The starting design is a nanobody, a single antibody domain of 121 residues, set against a bacterial HTH hxlR-type domain-containing protein.

Target: MEEKAKFYCALDYSMNLIGGKWKLLILHQLSGGTKRFSELKRLLPGITPKMLTSQLRELEKNGIITRKIYPEVPPRVEYTMTRHGMEIIPVLSALCDWARGVATEKGIQFSDE

Starting nanobody: QVQLQESGGGLVQPGGSLRLSCAASGRIFSHYFMSWFRQAPGKEREFVAVANWGGGATFYADSVQGRFTVSRDDAKNTVYLQMNSLKPEDTAVYYCAISSKAFRDSSIDYWGQGTQVTVSS

Residues are numbered sequentially along each chain, not by an antibody scheme. The structures here are computed, and every effect on binding comes from a calculated score, not an experiment.

The nanobody sits on a target helix bearing Arg83, Met86, Glu87, Ile89 and Pro90. Its Phe33, in CDR1, lies against the last of these along with Met86 and Ile89. From CDR2, Val50 touches the target's Met86, while Asn52 and Ala57 hydrogen-bond to the backbone of the target's Ser31 nearby. CDR3 and the framework's Phe47 cover the charged end of the patch. All edits below are to the nanobody.

Q: What do Gly56 to Tyr, Phe59 to Lys and Arg104 to Tyr do? Gly56 grazes the target's Ser31 to Gly33, Phe59 rests on its Thr82 and Arg83, and Arg104 forms a salt bridge with its Glu87 while lying near Arg83.

A: The design comes out far behind in the prediction, with no reliable pose. Lysine could be repelled by the target's Arg83, or tyrosine could crowd the space at 56, but the edits cannot be separated.

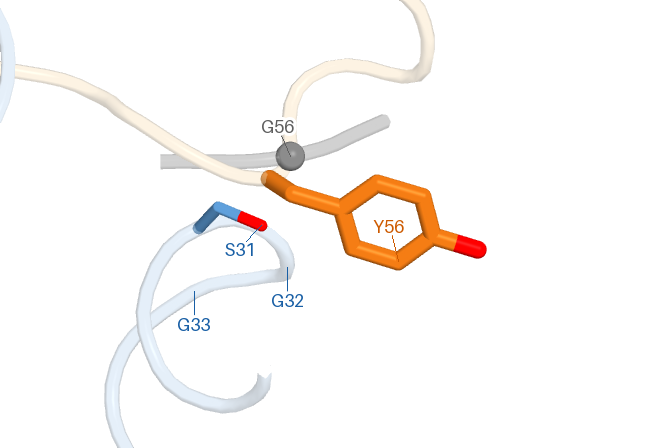
Gly56 to Tyr, laid onto the earlier pose by the target's Ser31, Gly32 and Gly33, with old side chains gray, new ones orange and target residues blue. Here and below, any dashes link polar atoms that lie close in one sampled model; the text follows the consensus of the predictions, so the two can differ.

Q: How about Phe33 to Met with Ser100 to Leu? Phe33 covers the target's Met86, Ile89 and Pro90, and Ser100 just reaches Pro90.

A: Predicted affinity falls sharply, and the model cannot place the nanobody with confidence. Flexible methionine may be a poor substitute for a flat ring, though the leucine could also be responsible.

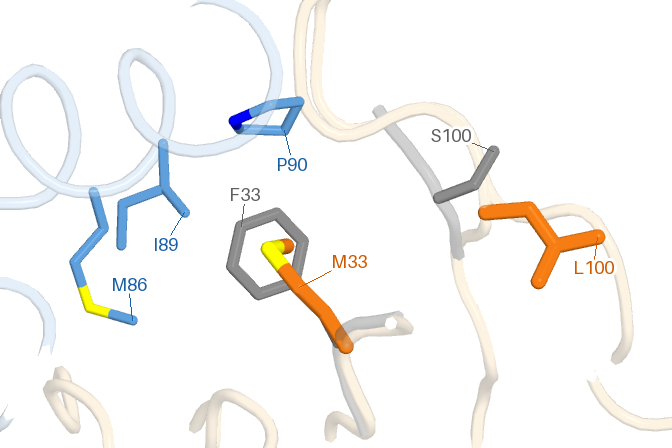
Phe33 to Met and Ser100 to Leu, overlaid on the earlier pose near the target's Met86, Ile89 and Pro90.

Q: And Phe33 to Pro, Phe59 to Ile and Arg104 to Lys? These replace the rings on the target's Met86 and Arg83, and the partner of its Glu87.

A: This design is far inferior by the score and has no dependable pose. Lysine keeps the charge, so lost aromatic packing, or proline straining the backbone, seems the likelier cause.

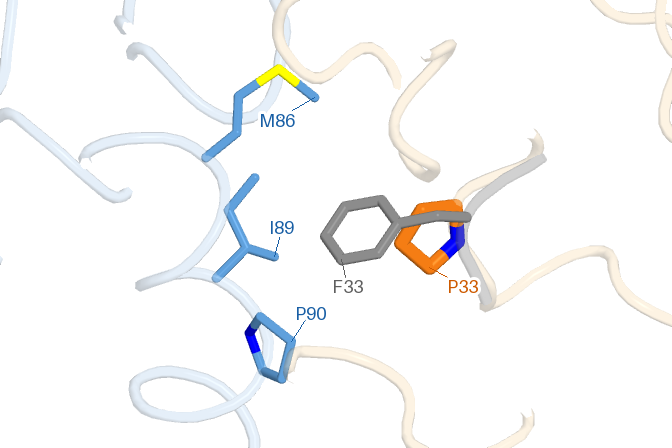
Phe33 to Pro, overlaid on the earlier pose with the target's Met86, Ile89 and Pro90.

Q: What follows from Trp53 to Ser, Gly55 to Glu and Phe103 to Leu? Trp53 leans on the target's Ile89, and Gly55 brushes its Gly32. Phe103 spans the target's Arg83, Met86 and Glu87, with a backbone hydrogen bond to Arg83.

A: Predicted affinity drops steeply, and no convincing pose emerges. Leucine may cover too little of the helix, but the other edits cloud that reading.

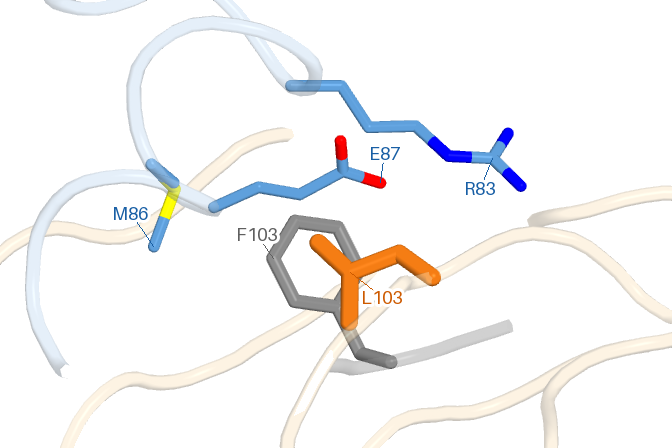
Phe103 to Leu beside the target's Arg83, Met86 and Glu87.

Q: Suppose we make Trp53 to Tyr, Ala57 to Tyr and Phe103 to Tyr? Trp53 and Phe103 lie on the target helix, while Ala57 nestles against the target's Ser31 and Met86.

A: The design lands far behind in the prediction, its placement uncertain. Two edits keep an aromatic ring, so suspicion falls mostly on 57, where a ring replaces a methyl group.

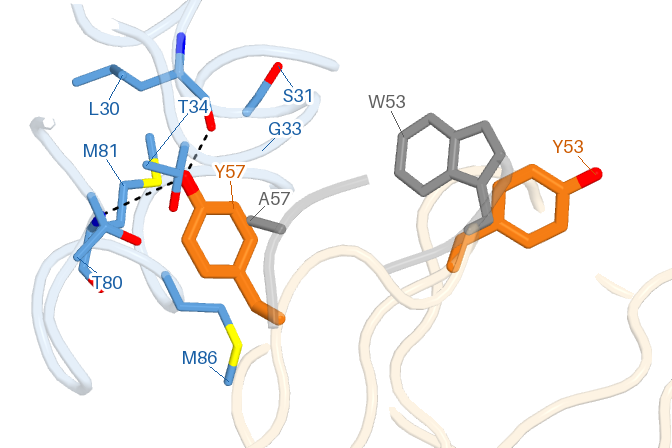
Ala57 to Tyr and Trp53 to Tyr, with target residues including Leu30, Ser31, Met81 and Met86.

Q: What about Phe33 to Val and Ala57 to His? Both old residues touch the target's Met86, and Ala57 also bonds to the backbone of its Ser31.

A: By the score, this is much inferior, and the pose is unresolved. Valine may leave a gap while histidine overfills a tight spot.

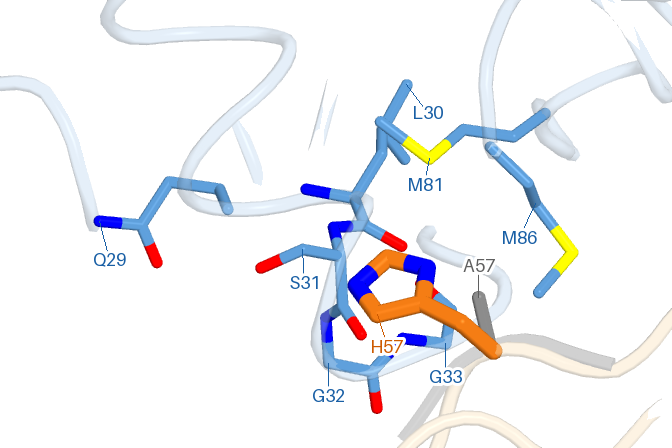
Ala57 to His, superimposed on the earlier pose among target residues including Leu30, Ser31 and Met86.

Q: What happens with Ser30 to Arg, at a CDR1 position with no steady target contact?

A: Predicted affinity is essentially unchanged. The arginine finds no lasting partner either, which probably explains the indifference. The starting design remains the running best.

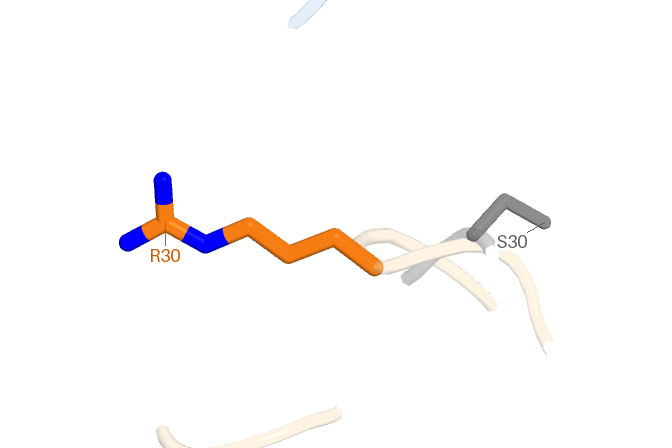
Ser30 to Arg, with no target residue close enough to draw.

Q: How does Ala57 to Asn fare alone? The alanine fits against the target's Ser31 and Met86, backbone bonded to backbone with Ser31.

A: It comes out behind in the prediction, without a trustworthy pose. Here the effect belongs to a single edit. Even a modestly larger, polar side chain appears to suit this close approach poorly.

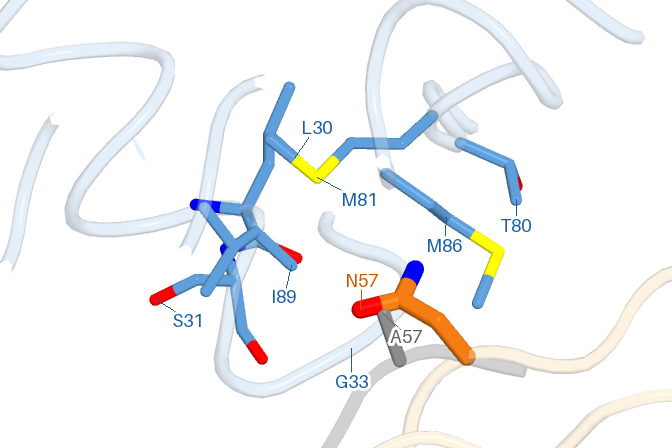
Ala57 to Asn, with target residues including Leu30, Ser31, Met81 and Met86.

Q: What does Ser107 to Asp do? This CDR3 serine has no regular contact with the target.

A: The score is about level, and the edit is not kept. The aspartate also stays clear of the target. The nanobody's Ala102 loses its contact with the target's Glu87, at no evident cost.

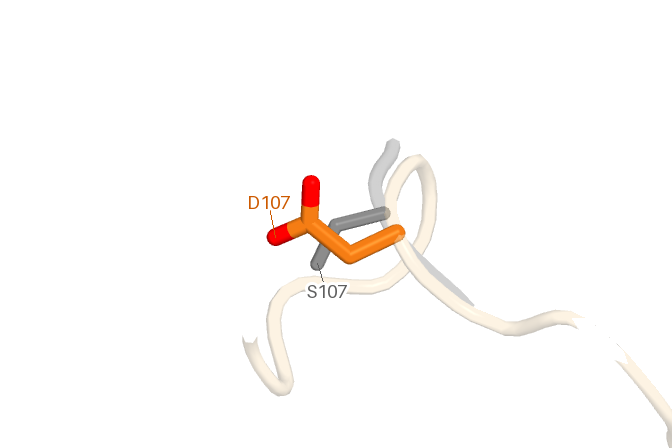
Ser107 to Asp, with no target residue within drawing range.

Q: What of Asn52 to Leu, Trp53 to Lys and Ala102 to Gly? Asn52 hydrogen-bonds to the target's Ser31 and, like Trp53, touches its Ile89. Ala102 rests on the target's Glu87.

A: Predicted affinity falls. Leu52 lies against the target's Ser31 and Ile89 but cannot make the side-chain hydrogen bond. Lys53 only skims the target's Ser31 and Gly32, and Gly102 hardly reaches its Glu87. The missing bond and the thinner packing at 102 are plausible causes, though neither is isolated.

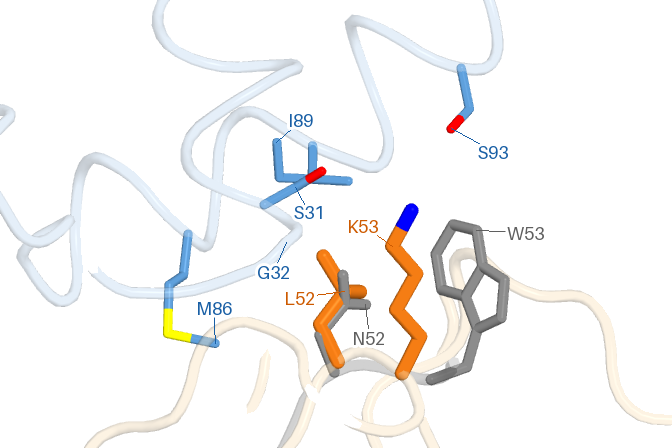
Asn52 to Leu and Trp53 to Lys, near target residues including Ser31, Gly32 and Ile89.

Q: How do Phe33 to Ile and Gly56 to Ser turn out? Phe33 sits on the target's Met86, Ile89 and Pro90, and Gly56 lightly touches the turn around its Gly32.

A: The design is far inferior by the score, and no firm pose is found. Isoleucine is hydrophobic but lacks the ring's broad face, and the loop may also depend on glycine's flexibility.

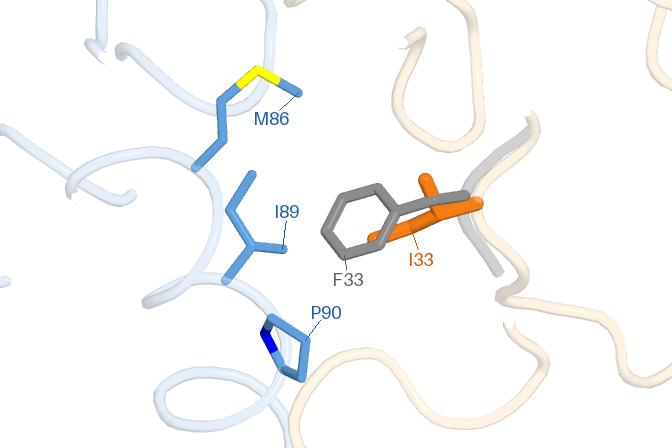
Phe33 to Ile, placed on the earlier pose against the target's Met86, Ile89 and Pro90.

Q: What comes of Ala102 to Lys, where the alanine touches the target's Glu87?

A: Predicted affinity rises, and this becomes the running best. Lys102 lies along the target's Glu87, and the nanobody's Arg104 now packs against the target's Arg83. A longer, positive side chain beside an acidic one probably helps, although the lysine shows no salt bridge.

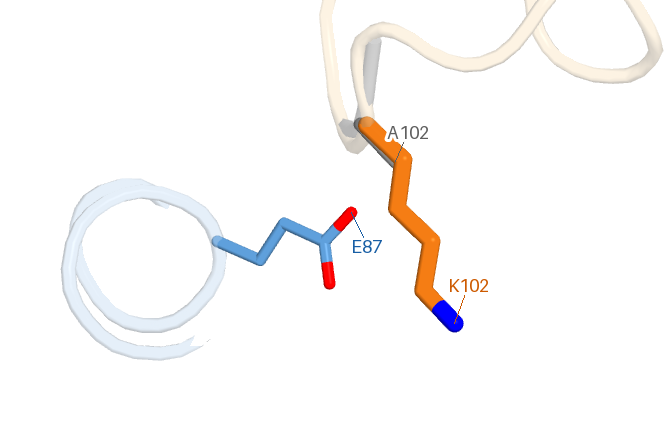
Ala102 to Lys next to the target's Glu87.

Q: With Lys102 in place, what do Phe29 to Ser, Tyr32 to Thr and Trp53 to Lys do? Phe29 and Tyr32 have no steady target contact, while Trp53 rests on the target's Ile89.

A: The design comes out ahead in the prediction, and all three edits carry forward. Thr32 grazes the target's Ile89 and Pro90, Ser29 and Lys53 hold no contact, and Ala57 loses its backbone bond to the target's Ser31. These contacts do not explain the gain. They do suggest that Trp53 is dispensable, and that Lys53 need not have caused the earlier decline.

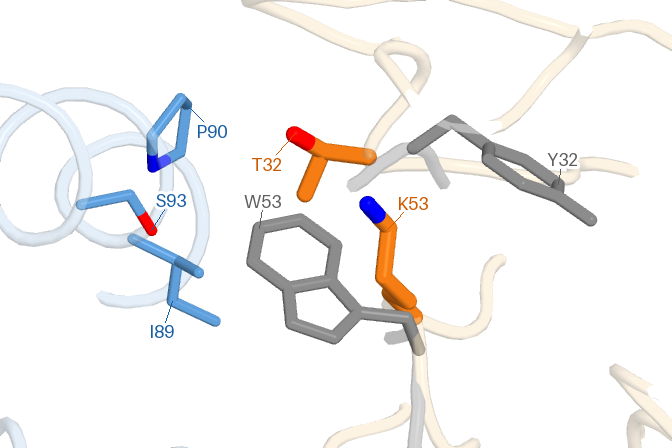
Trp53 to Lys and Tyr32 to Thr, with the target's Ile89, Pro90 and Ser93.

Q: What about Thr58 to Leu, Lys101 to Ile and Phe103 to Met? Thr58 brushes the target's Met86, and Lys101 its Glu87 and Pro90. Phe103 lies across the target's Arg83, Met86 and Glu87.

A: Predicted affinity falls far below that of the running best, with no credible pose. Losing the ring at 103 is a reasonable suspect, as is losing a positive charge near the target's Glu87.

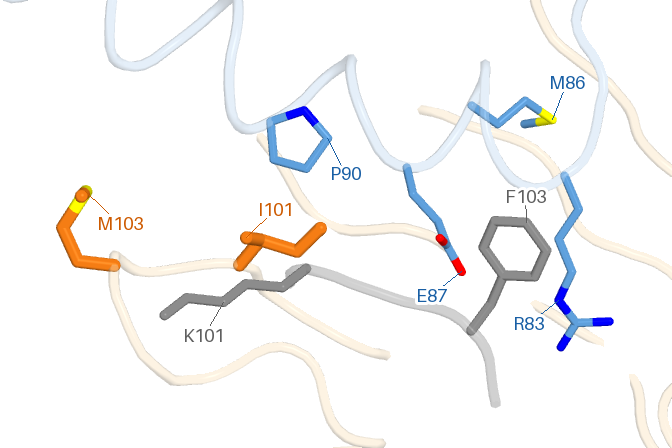
Phe103 to Met and Lys101 to Ile, overlaid on the earlier pose by the target's Arg83, Met86, Glu87 and Pro90.

Q: And Phe33 to Ile with Ala57 to Val? In the running best, Phe33 touches the target's Met86 and Pro90, and Ala57 its Ser31 and Met86.

A: This finishes far behind in the prediction, and the model settles on no pose. Both edits preserve hydrophobic character, which suggests that shape matters at one or both positions.

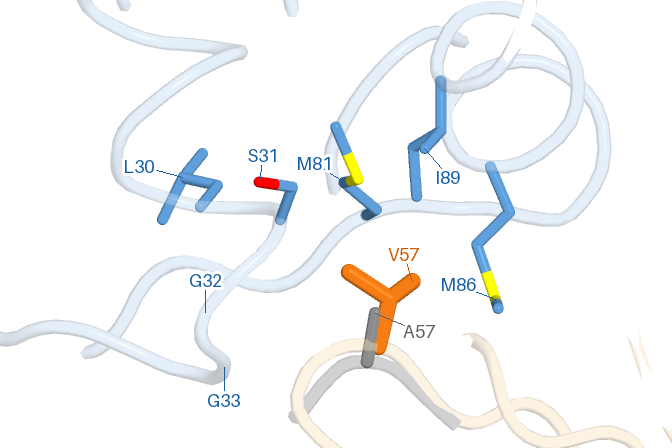
Ala57 to Val, laid over the earlier pose among target residues including Leu30, Ser31 and Met86.

Q: What is the effect of His31 to Phe with Ser107 to Asp? Neither old residue is in steady contact with the target.

A: The design is superior by the score and becomes the running best. Neither new residue holds a contact, and Arg104 loses its salt bridge to the target's Glu87, so the contacts leave the gain unexplained. Asp107 alone was neutral, which hints at Phe31, but that was on a different background.

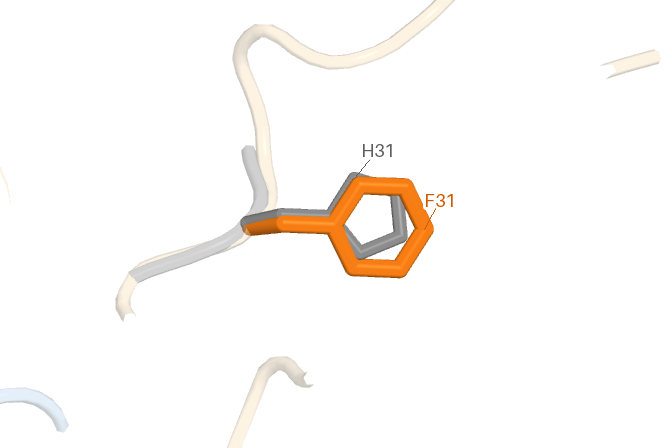
His31 to Phe, with no target residue near enough to show.

Q: How do Ala57 to Asn, Lys102 to Ala and Asp105 to Glu fare? Ala57 touches the target's Ser31 and Met86, Lys102 its Glu87, and Asp105 nothing consistently.

A: Predicted affinity falls a long way. Asn57 hydrogen-bonds to the backbone of the target's Leu30 and Ser31 and packs against its Met81 and Met86. Ala102 scarcely reaches the target's Glu87, and Glu105 stays unengaged. The nanobody's Thr32 and Phe103 gain packing, but Val50, Phe59 and Arg104 lose their hold on the target's Met86, Thr82 and Arg83 respectively. Asparagine may make room for itself by shifting the interface, and giving up Lys102 probably adds to the cost.

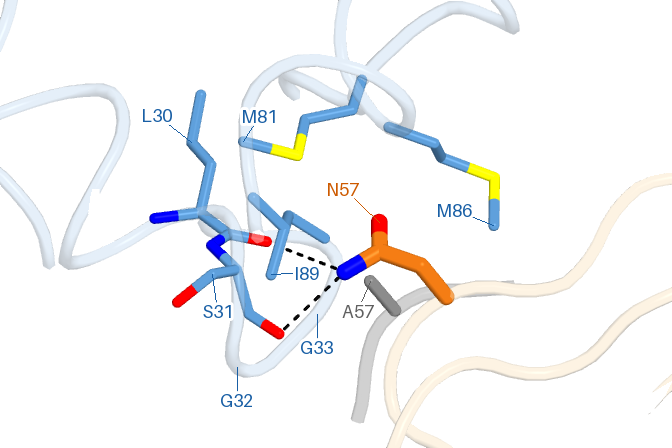
Ala57 to Asn, with target residues including Leu30, Ser31, Met81 and Met86.

Q: What happens with Phe33 to Val, Val50 to Leu and Asn52 to Ala? Phe33 and Val50 both meet the target's Met86, while Asn52 bonds to its Ser31 and touches Ile89.

A: The design is greatly inferior by the score and lacks a reliable pose. It gives up a ring and a hydrogen-bonding side chain together, and either loss could matter.

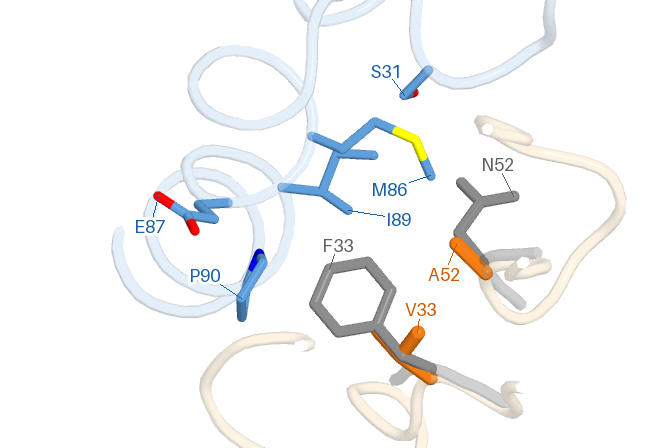
Asn52 to Ala and Phe33 to Val, overlaid on the earlier pose with target residues including Ser31, Met86 and Ile89.

The best design overall carries Phe29 to Ser, His31 to Phe, Tyr32 to Thr, Trp53 to Lys, Ala102 to Lys and Ser107 to Asp. It comes out far ahead of the start in the prediction, and its modelled interface is moderately confident.

Final nanobody: QVQLQESGGGLVQPGGSLRLSCAASGRISSFTFMSWFRQAPGKEREFVAVANKGGGATFYADSVQGRFTVSRDDAKNTVYLQMNSLKPEDTAVYYCAISSKKFRDSDIDYWGQGTQVTVSS

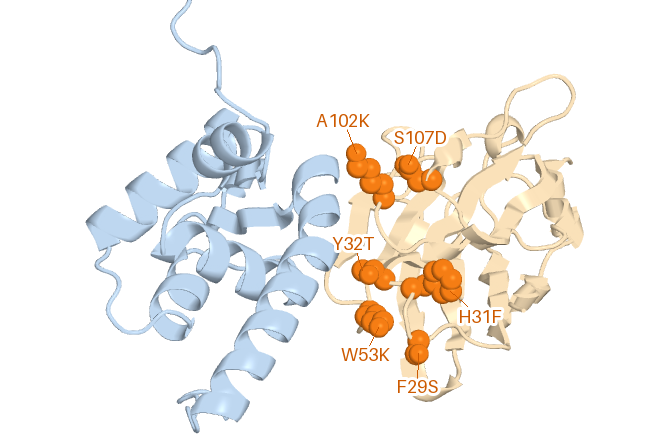
The final complex, with the target pale blue, the nanobody pale orange and side chains that differ from the start as orange spheres.

So what does this target want? The predictions favor hydrophobic cover around its Met86, supplied by the nanobody's Phe33, Val50, Ala57 and Phe103, with Phe59 over the target's Thr82 and Arg83. Every design that replaced one of those three phenylalanines fell far behind, though always with other edits present. The predictions also favor asparagine at 52, hydrogen-bonded to the backbone of the target's Ser31, and a long, positive side chain at 102 beside its Glu87, the only gain traced to a single edit.

They disfavor anything larger than alanine at 57, even when it brings new hydrogen bonds, and give no support to replacing the neighboring glycines at 55 and 56. Trp53 and the Arg104 salt bridge both appear expendable. Edits at the margins, particularly in CDR1, accompany further predicted gains, for reasons the contacts do not reveal.